# Designing an antibody Fv against a DUF6429 protein

Our target is a bacterial DUF6429 domain-containing protein: MPIDAAVLALLRLTLHDGRRAWKGFDWDIMDRLHRKGWITDPVGKAKSFAFTDEGLERSEQLLQQLFGKGDEPET

We start from this Fv, its heavy chain (HC) and light chain (LC) each numbered sequentially: VH: QVQLVQSGAEVKKPGSSVKVSCKASGGTFKVYFMHWVRQAPGQGLEWMGGIVPLVGLTDYNQRFKGRVTITADESTSTAYMELSSLRSEDTAVYYCARLELYVGSGTLRVYWGQGTLVTVSS VL: DIVMTQTPLSLSVTPGQPASISCRSSQSVPDNPYLNSLHWYLQKPGQSPQLLIYFISNRASGVPDRFSGSGSGTDFTLKISRVEAEDVGVYYCMQQILLLQTFGQGTKLEIK

Every structure and binding effect here is a prediction; none has been measured.

## Round 1: LC Asn36Gly

Incorporating LC Asn36Gly is predicted to reduce affinity. This CDR-L1 asparagine only grazes target Trp22, yet without it the Fv cannot be placed reliably. Glycine may loosen the loop in this setting, but so faint a contact explains little. The starting design remains the running best.

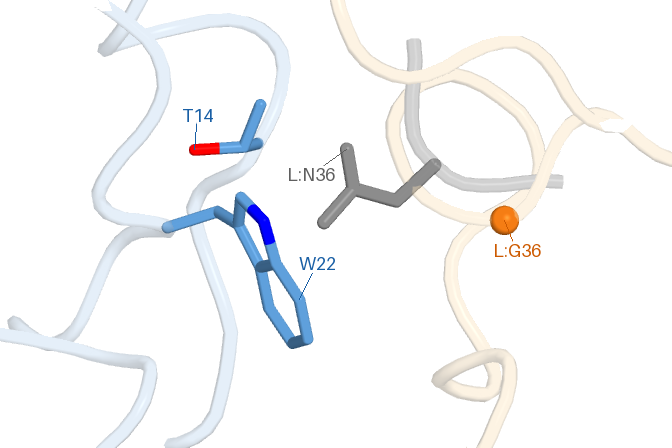
LC Asn36Gly, with the old side chain gray, the new one orange, and target Thr14 and Trp22 blue. Throughout, dashed lines are the polar contacts of just the one model drawn; the description keeps to bonds found in a majority of the models.

## Round 2: LC Pro30Ile and LC Tyr34Phe

The computed verdict on LC Pro30Ile with LC Tyr34Phe is greatly reduced binding. In the running best, the proline rests against target Trp22 and the tyrosine against target Leu13; the variant has no dependable placement. CDR-L1 loses both a backbone restraint and a hydroxyl, and we cannot say which matters. Neither change stays.

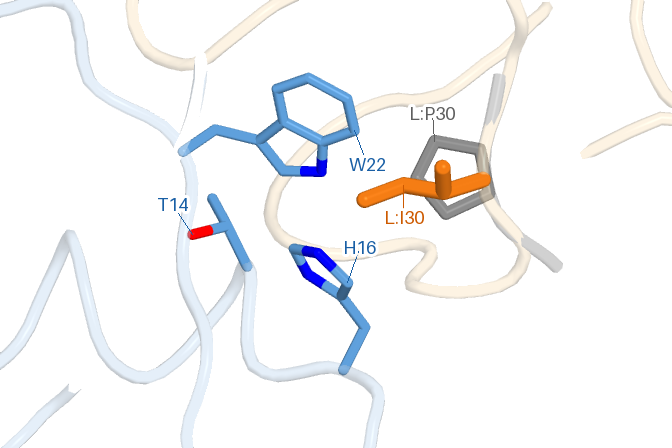
LC Pro30Ile, laid onto the earlier design's pose, with target Thr14, His16 and Trp22.

## Round 3: HC Phe29Arg

If we make HC Phe29Arg, binding is expected to improve. Consider its partner, target Asp71. The CDR-H1 phenylalanine offers that acid a greasy ring, whereas arginine forms a salt bridge, plausibly a better match. Elsewhere, two packing contacts go, but HC Arg109 gains a hydrogen bond to the backbone of target Glu74, and LC Leu35 bonds backbone to backbone with target Leu13. This becomes the running best.

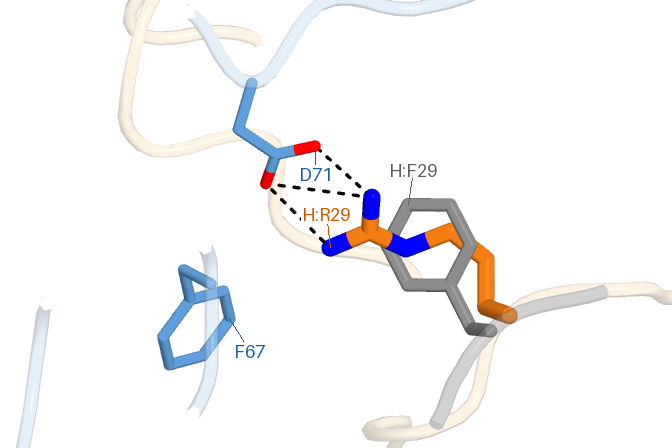
HC Phe29Arg beside target Phe67 and Asp71.

## Round 4: HC Tyr102Asp

Set against the running best, HC Tyr102Asp is predicted to bind worse. This CDR-H3 tyrosine lies along target Asp71, Glu72 and Pro73. Aspartate touches target Lys69 instead, and the Fv shifts, drawing HC Thr107 off target Pro73. A short acid probably makes a poor substitute for a broad ring beside an acidic stretch. We keep tyrosine.

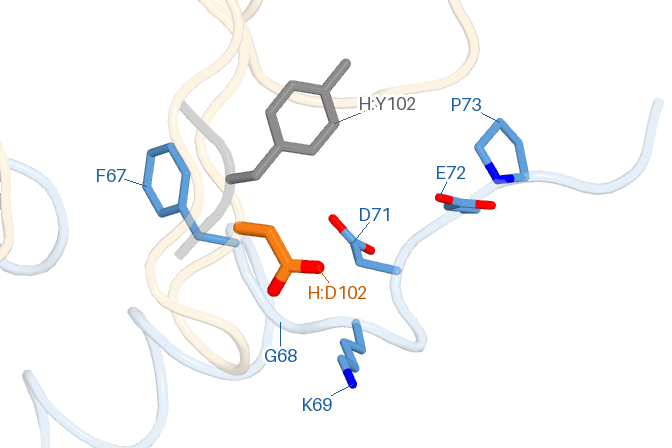
HC Tyr102Asp with target Lys69, Asp71, Glu72 and Pro73.

## Round 5: HC Met34Leu and LC Pro33Asn

From what the model says, HC Met34Leu with LC Pro33Asn likely enhances binding. HC position 34, in CDR-H1, makes no lasting target contact before or after. Nor does the CDR-L1 proline, but asparagine meets target Thr14 and hydrogen-bonds to the backbone of target Leu15. That bond is a tempting explanation, though nearby packing also rearranges and neither change is tested alone. Both enter the running best.

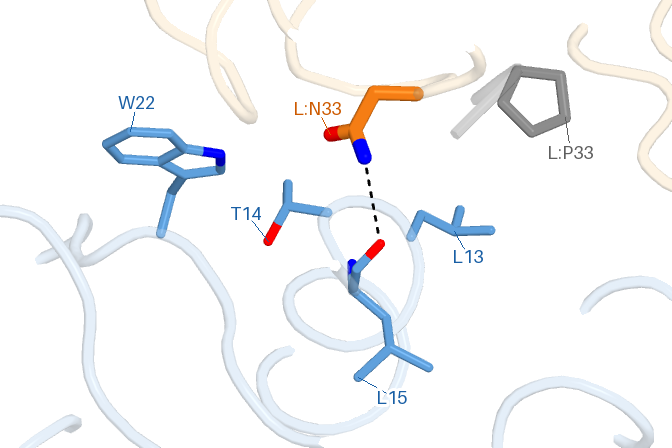
LC Pro33Asn with target Leu13, Thr14, Leu15 and Trp22.

## Round 6: LC Leu98Val

Incorporating LC Leu98Val sharply reduces predicted affinity. This CDR-L3 leucine nestles among target Leu11, Thr14, Gly24 and Phe25. Valine, shorter and branched closer to the backbone, reaches only the last two. The hydrogen bonds from LC Asn33 and LC Tyr34 to the target backbone also disappear, suggesting that the fit here supports the neighboring loop. Leucine stays.

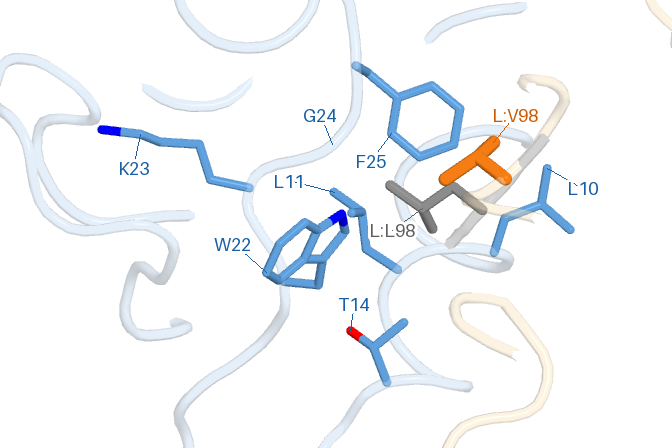
LC Leu98Val among target Leu11, Thr14, Gly24 and Phe25.

## Round 7: HC Tyr102Trp

The predicted verdict on HC Tyr102Trp is essentially unchanged binding. Tryptophan still covers target Glu72 and Pro73, while reaching target Lys69 and hydrogen-bonding to target Asp71. However, HC Thr107 leaves target Pro73 and HC Arg109 loses its hydrogen bond, so gains and losses may cancel. Either ring seems to serve, and the running best retains tyrosine.

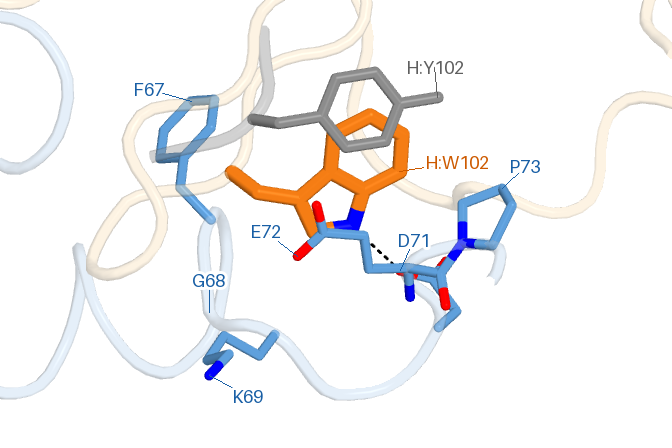
HC Tyr102Trp alongside target Lys69, Asp71, Glu72 and Pro73.

## Round 8: HC Arg109Leu

If we make HC Arg109Leu, binding is expected to be badly compromised. This CDR-H3 arginine leans on target Pro73 and hydrogen-bonds to the backbone of target Glu74. Leucine's side chain cannot make that bond and merely brushes the proline; CDR-L1 loses hydrogen bonds too. The target's acidic tail probably favors arginine's reach and charge, and we keep it.

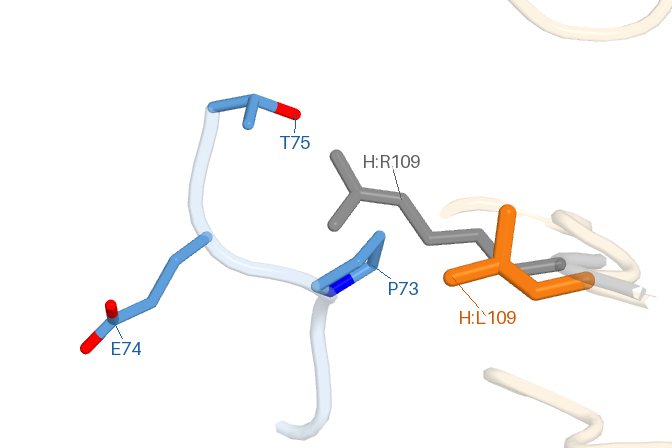
HC Arg109Leu near target Pro73, Glu74 and Thr75.

## Round 9: HC Ser105Asp and LC Leu99Asp

Compared with the running best, HC Ser105Asp with LC Leu99Asp is predicted to be far worse. The CDR-H3 serine touches target Glu72, and the CDR-L3 leucine touches target Phe25. The variant gives no trustworthy structure, so we can only infer the trouble: one acid might face another, while the second replaces an oily contact with a charge. Both changes are dropped.

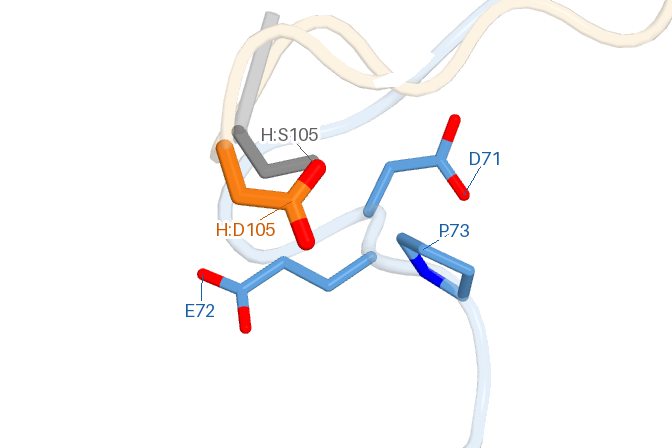
HC Ser105Asp, laid onto the earlier design's pose, with target Asp71, Glu72 and Pro73.

## Round 10: LC Leu98Ala

According to the model, LC Leu98Ala likely diminishes binding. Of leucine's partners, alanine holds only target Phe25, and the same CDR-L1 hydrogen bonds vanish as with valine. Notice that alanine costs less than valine despite being smaller. Size alone cannot be the story, and the contacts do not explain that order. We stay with leucine.

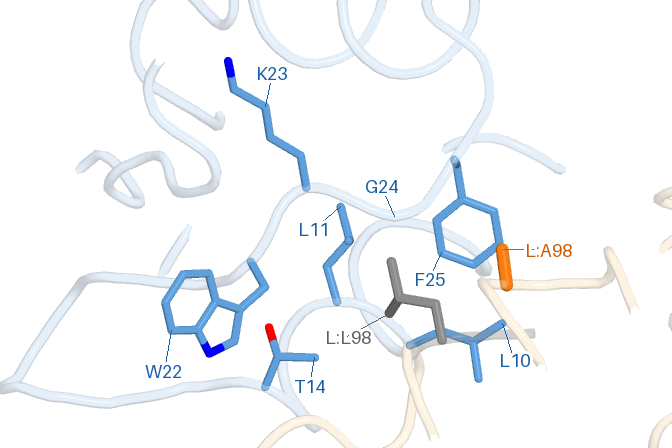
LC Leu98Ala with target Leu11, Thr14, Gly24 and Phe25.

## Round 11: HC Arg29His and HC Phe33Trp

Incorporating HC Arg29His and HC Phe33Trp is predicted to cut affinity severely. In CDR-H1, the arginine pairs with target Asp71 and the phenylalanine presses on target Leu10. Afterwards, the Fv's position is uncertain. Mostly neutral histidine may forfeit the salt bridge, or tryptophan may be too bulky; we cannot separate the two. Neither goes forward.

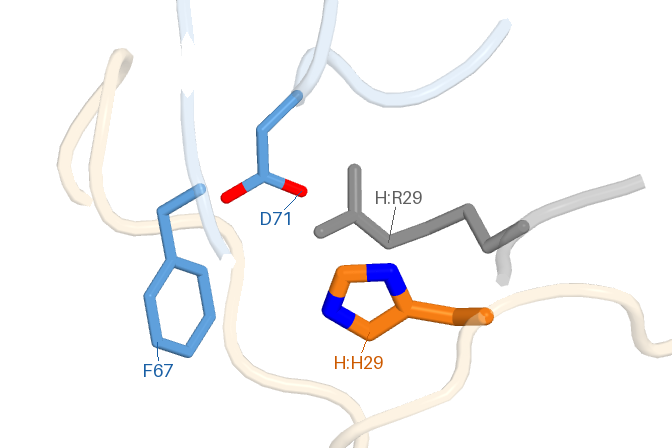
HC Arg29His with target Phe67 and Asp71.

## Round 12: HC Leu57Tyr

The modelled verdict on HC Leu57Tyr is much weaker binding. This CDR-H2 leucine sits in a hydrophobic patch of target Ile3, Val7 and Phe25. Tyrosine gives up target Val7 and extends to target Asp26 and Ile29, even hydrogen-bonding to the aspartate's backbone. Those additions apparently cannot replace a compact, nonpolar fit, so leucine remains.

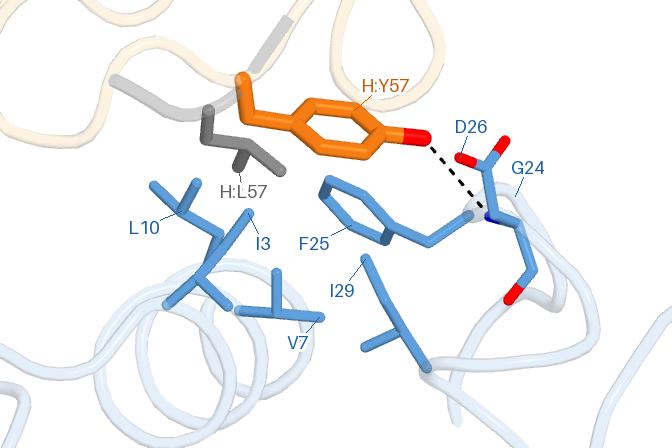
HC Leu57Tyr among target Ile3, Val7, Phe25, Asp26 and Ile29.

## Round 13: LC Leu98Phe

If we make LC Leu98Phe, predicted binding suffers. Phenylalanine keeps all of leucine's partners and adds target Lys23. Yet LC Asn33, Tyr34 and Leu35 all lose their hydrogen bonds to the target backbone. Smaller and larger residues have now both disturbed CDR-L1, suggesting that leucine's particular shape lets the two loops settle together. The running best stands.

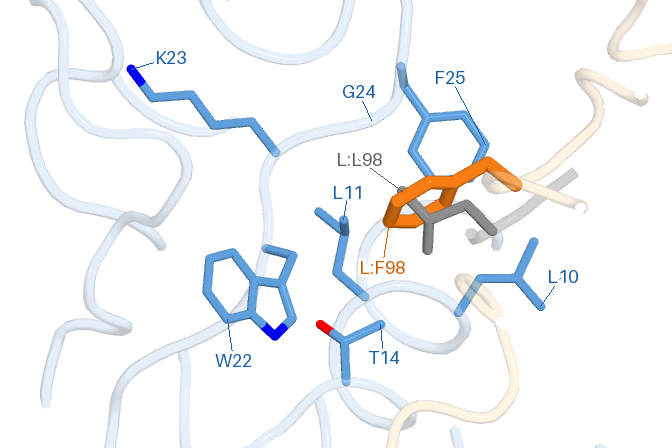
LC Leu98Phe with target Leu11, Thr14, Lys23, Gly24 and Phe25.

## Round 14: LC Asn36Leu

Set against the running best, LC Asn36Leu is predicted to bind better. Asparagine touches only target Trp22, while leucine meets both that ring and target Thr14. In addition, LC Asn33 reaches target Leu13 and HC Val103 reaches target Leu63. Perhaps this spot is more comfortable without a polar amide. We take this as the running best.

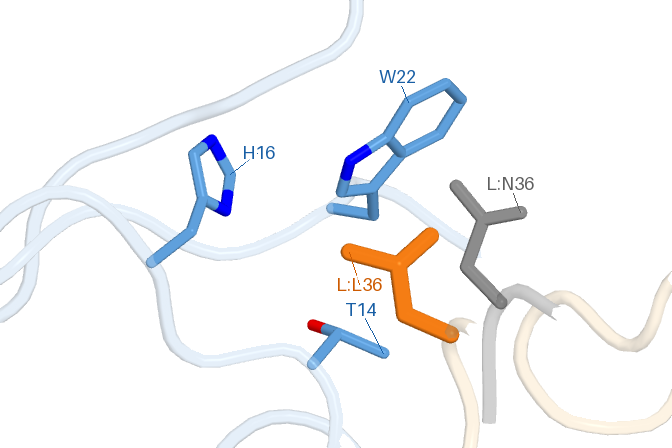
LC Asn36Leu beside target Thr14, His16 and Trp22.

## Round 15: LC Pro30Val and LC Leu36Asn

From what the model says, LC Pro30Val with LC Leu36Asn likely diminishes binding a great deal. Proline now spans target His16 and Trp22, but valine keeps only the tryptophan. The restored asparagine holds neither of leucine's contacts. Undoing the previous gain presumably contributes, and losing proline's rigidity may add to it. We discard both changes.

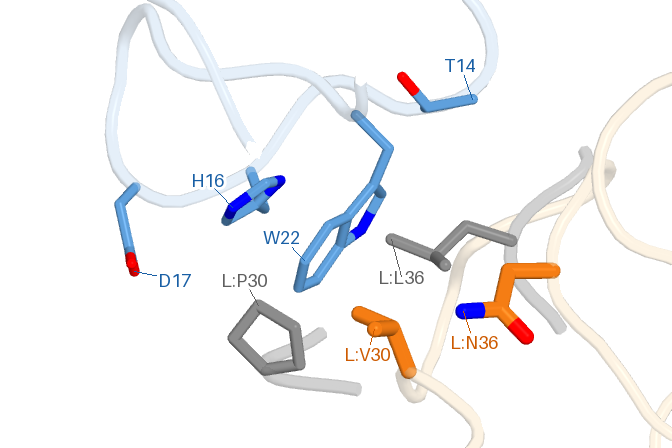
LC Pro30Val and LC Leu36Asn with target Thr14, His16, Asp17 and Trp22.

## Round 16: HC Phe33Gly and HC Arg109Tyr

Incorporating HC Phe33Gly and HC Arg109Tyr is expected to reduce affinity steeply. Glycine abandons the phenylalanine's packing against target Leu10 and Phe67. Tyrosine stays on target Pro73, but trades arginine's bond to the target Glu74 backbone for one to target Glu72. Lost hydrophobic surface, lost charge or both could be responsible. Neither change is kept.

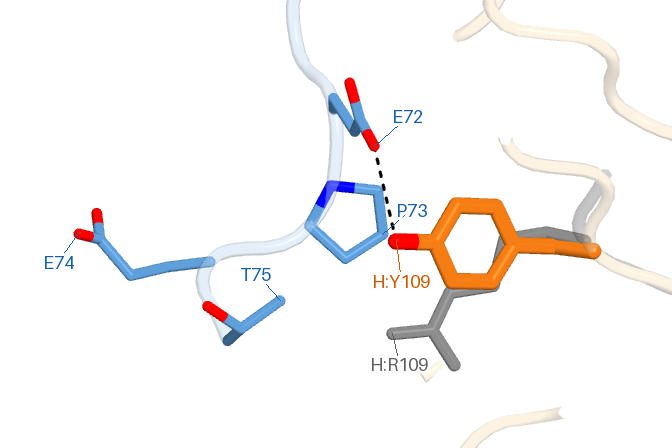
HC Arg109Tyr with target Glu72, Pro73, Glu74 and Thr75.

## Round 17: LC Leu36Gly

The computed verdict on LC Leu36Gly is roughly unchanged binding. Leucine's packing on target Thr14 and Trp22 gives way to glancing contact with target Leu13 and Thr14. Gains elsewhere, including a backbone hydrogen bond between HC Ser105 and target Asp71, may compensate. Remember that glycine here hurt the starting design: its effect seems to depend on the surrounding sequence. Leucine stays.

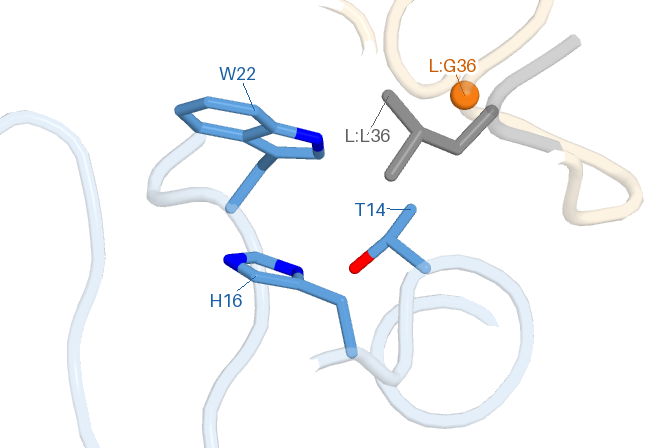
LC Leu36Gly near target Thr14, His16 and Trp22.

## Round 18: HC Val103Ile and LC Gln27Trp

If we make HC Val103Ile and LC Gln27Trp, predicted binding is about the same. In CDR-H3, isoleucine meets target Leu63 and Phe67 just as valine does. In CDR-L1, tryptophan keeps glutamine's contacts with target Trp22 and Lys47 but loses the hydrogen bond to the lysine. The extra bulk finds no new partners, and the running best is unaltered.

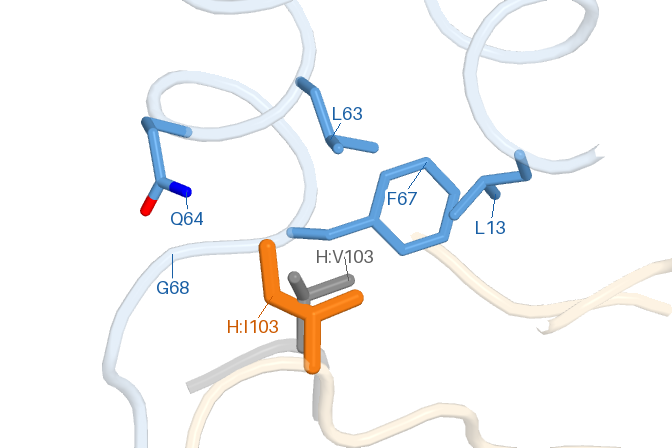
HC Val103Ile with target Leu13, Leu63 and Phe67.

## The overall best design

Our best design comes from round 14 and carries HC Phe29Arg, HC Met34Leu, LC Pro33Asn and LC Asn36Leu. It is predicted to bind far better than the start, with a confidently modelled interface.

Here is its sequence: VH: QVQLVQSGAEVKKPGSSVKVSCKASGGTRKVYFLHWVRQAPGQGLEWMGGIVPLVGLTDYNQRFKGRVTITADESTSTAYMELSSLRSEDTAVYYCARLELYVGSGTLRVYWGQGTLVTVSS VL: DIVMTQTPLSLSVTPGQPASISCRSSQSVPDNNYLLSLHWYLQKPGQSPQLLIYFISNRASGVPDRFSGSGSGTDFTLKISRVEAEDVGVYYCMQQILLLQTFGQGTKLEIK

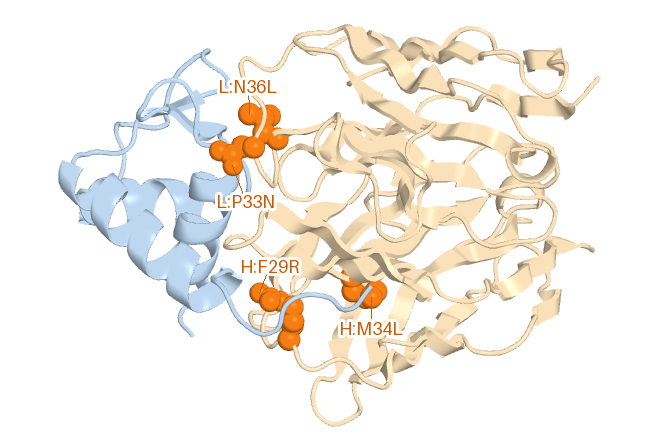
The whole final complex, target pale blue and binder pale orange, with side chains that differ from the start as orange spheres.

## What this target wants

First, the predictions favor well-fitted nonpolar side chains on the target's hydrophobic surface. The clearest cases are LC Leu98, against target Leu11, Thr14 and Phe25, and HC Leu57, against target Ile3, Val7 and Phe25. HC Phe33, Leu101 and Val103 gather around target Phe67.

Second, they favor a CDR-L1 that hydrogen-bonds to the target backbone at Leu13 and Leu15, through LC Asn33 and the backbones of LC Tyr34 and Leu35. LC Pro30 looks worth keeping, though it is never changed alone. At LC position 36, leucine beats asparagine, but glycine does about as well as leucine in the final setting.

Third, along the target's acidic tail, they favor an aromatic ring at HC position 102 and arginine at HC positions 29 and 109, although the HC Arg29 salt bridge is not among the final design's contacts.

They argue against adding acid beside that tail, resizing LC Leu98 or putting tyrosine in place of HC Leu57. Touching more of the target can still mean weaker predicted binding, so when you weigh a change, look also at what it and its neighbors give up.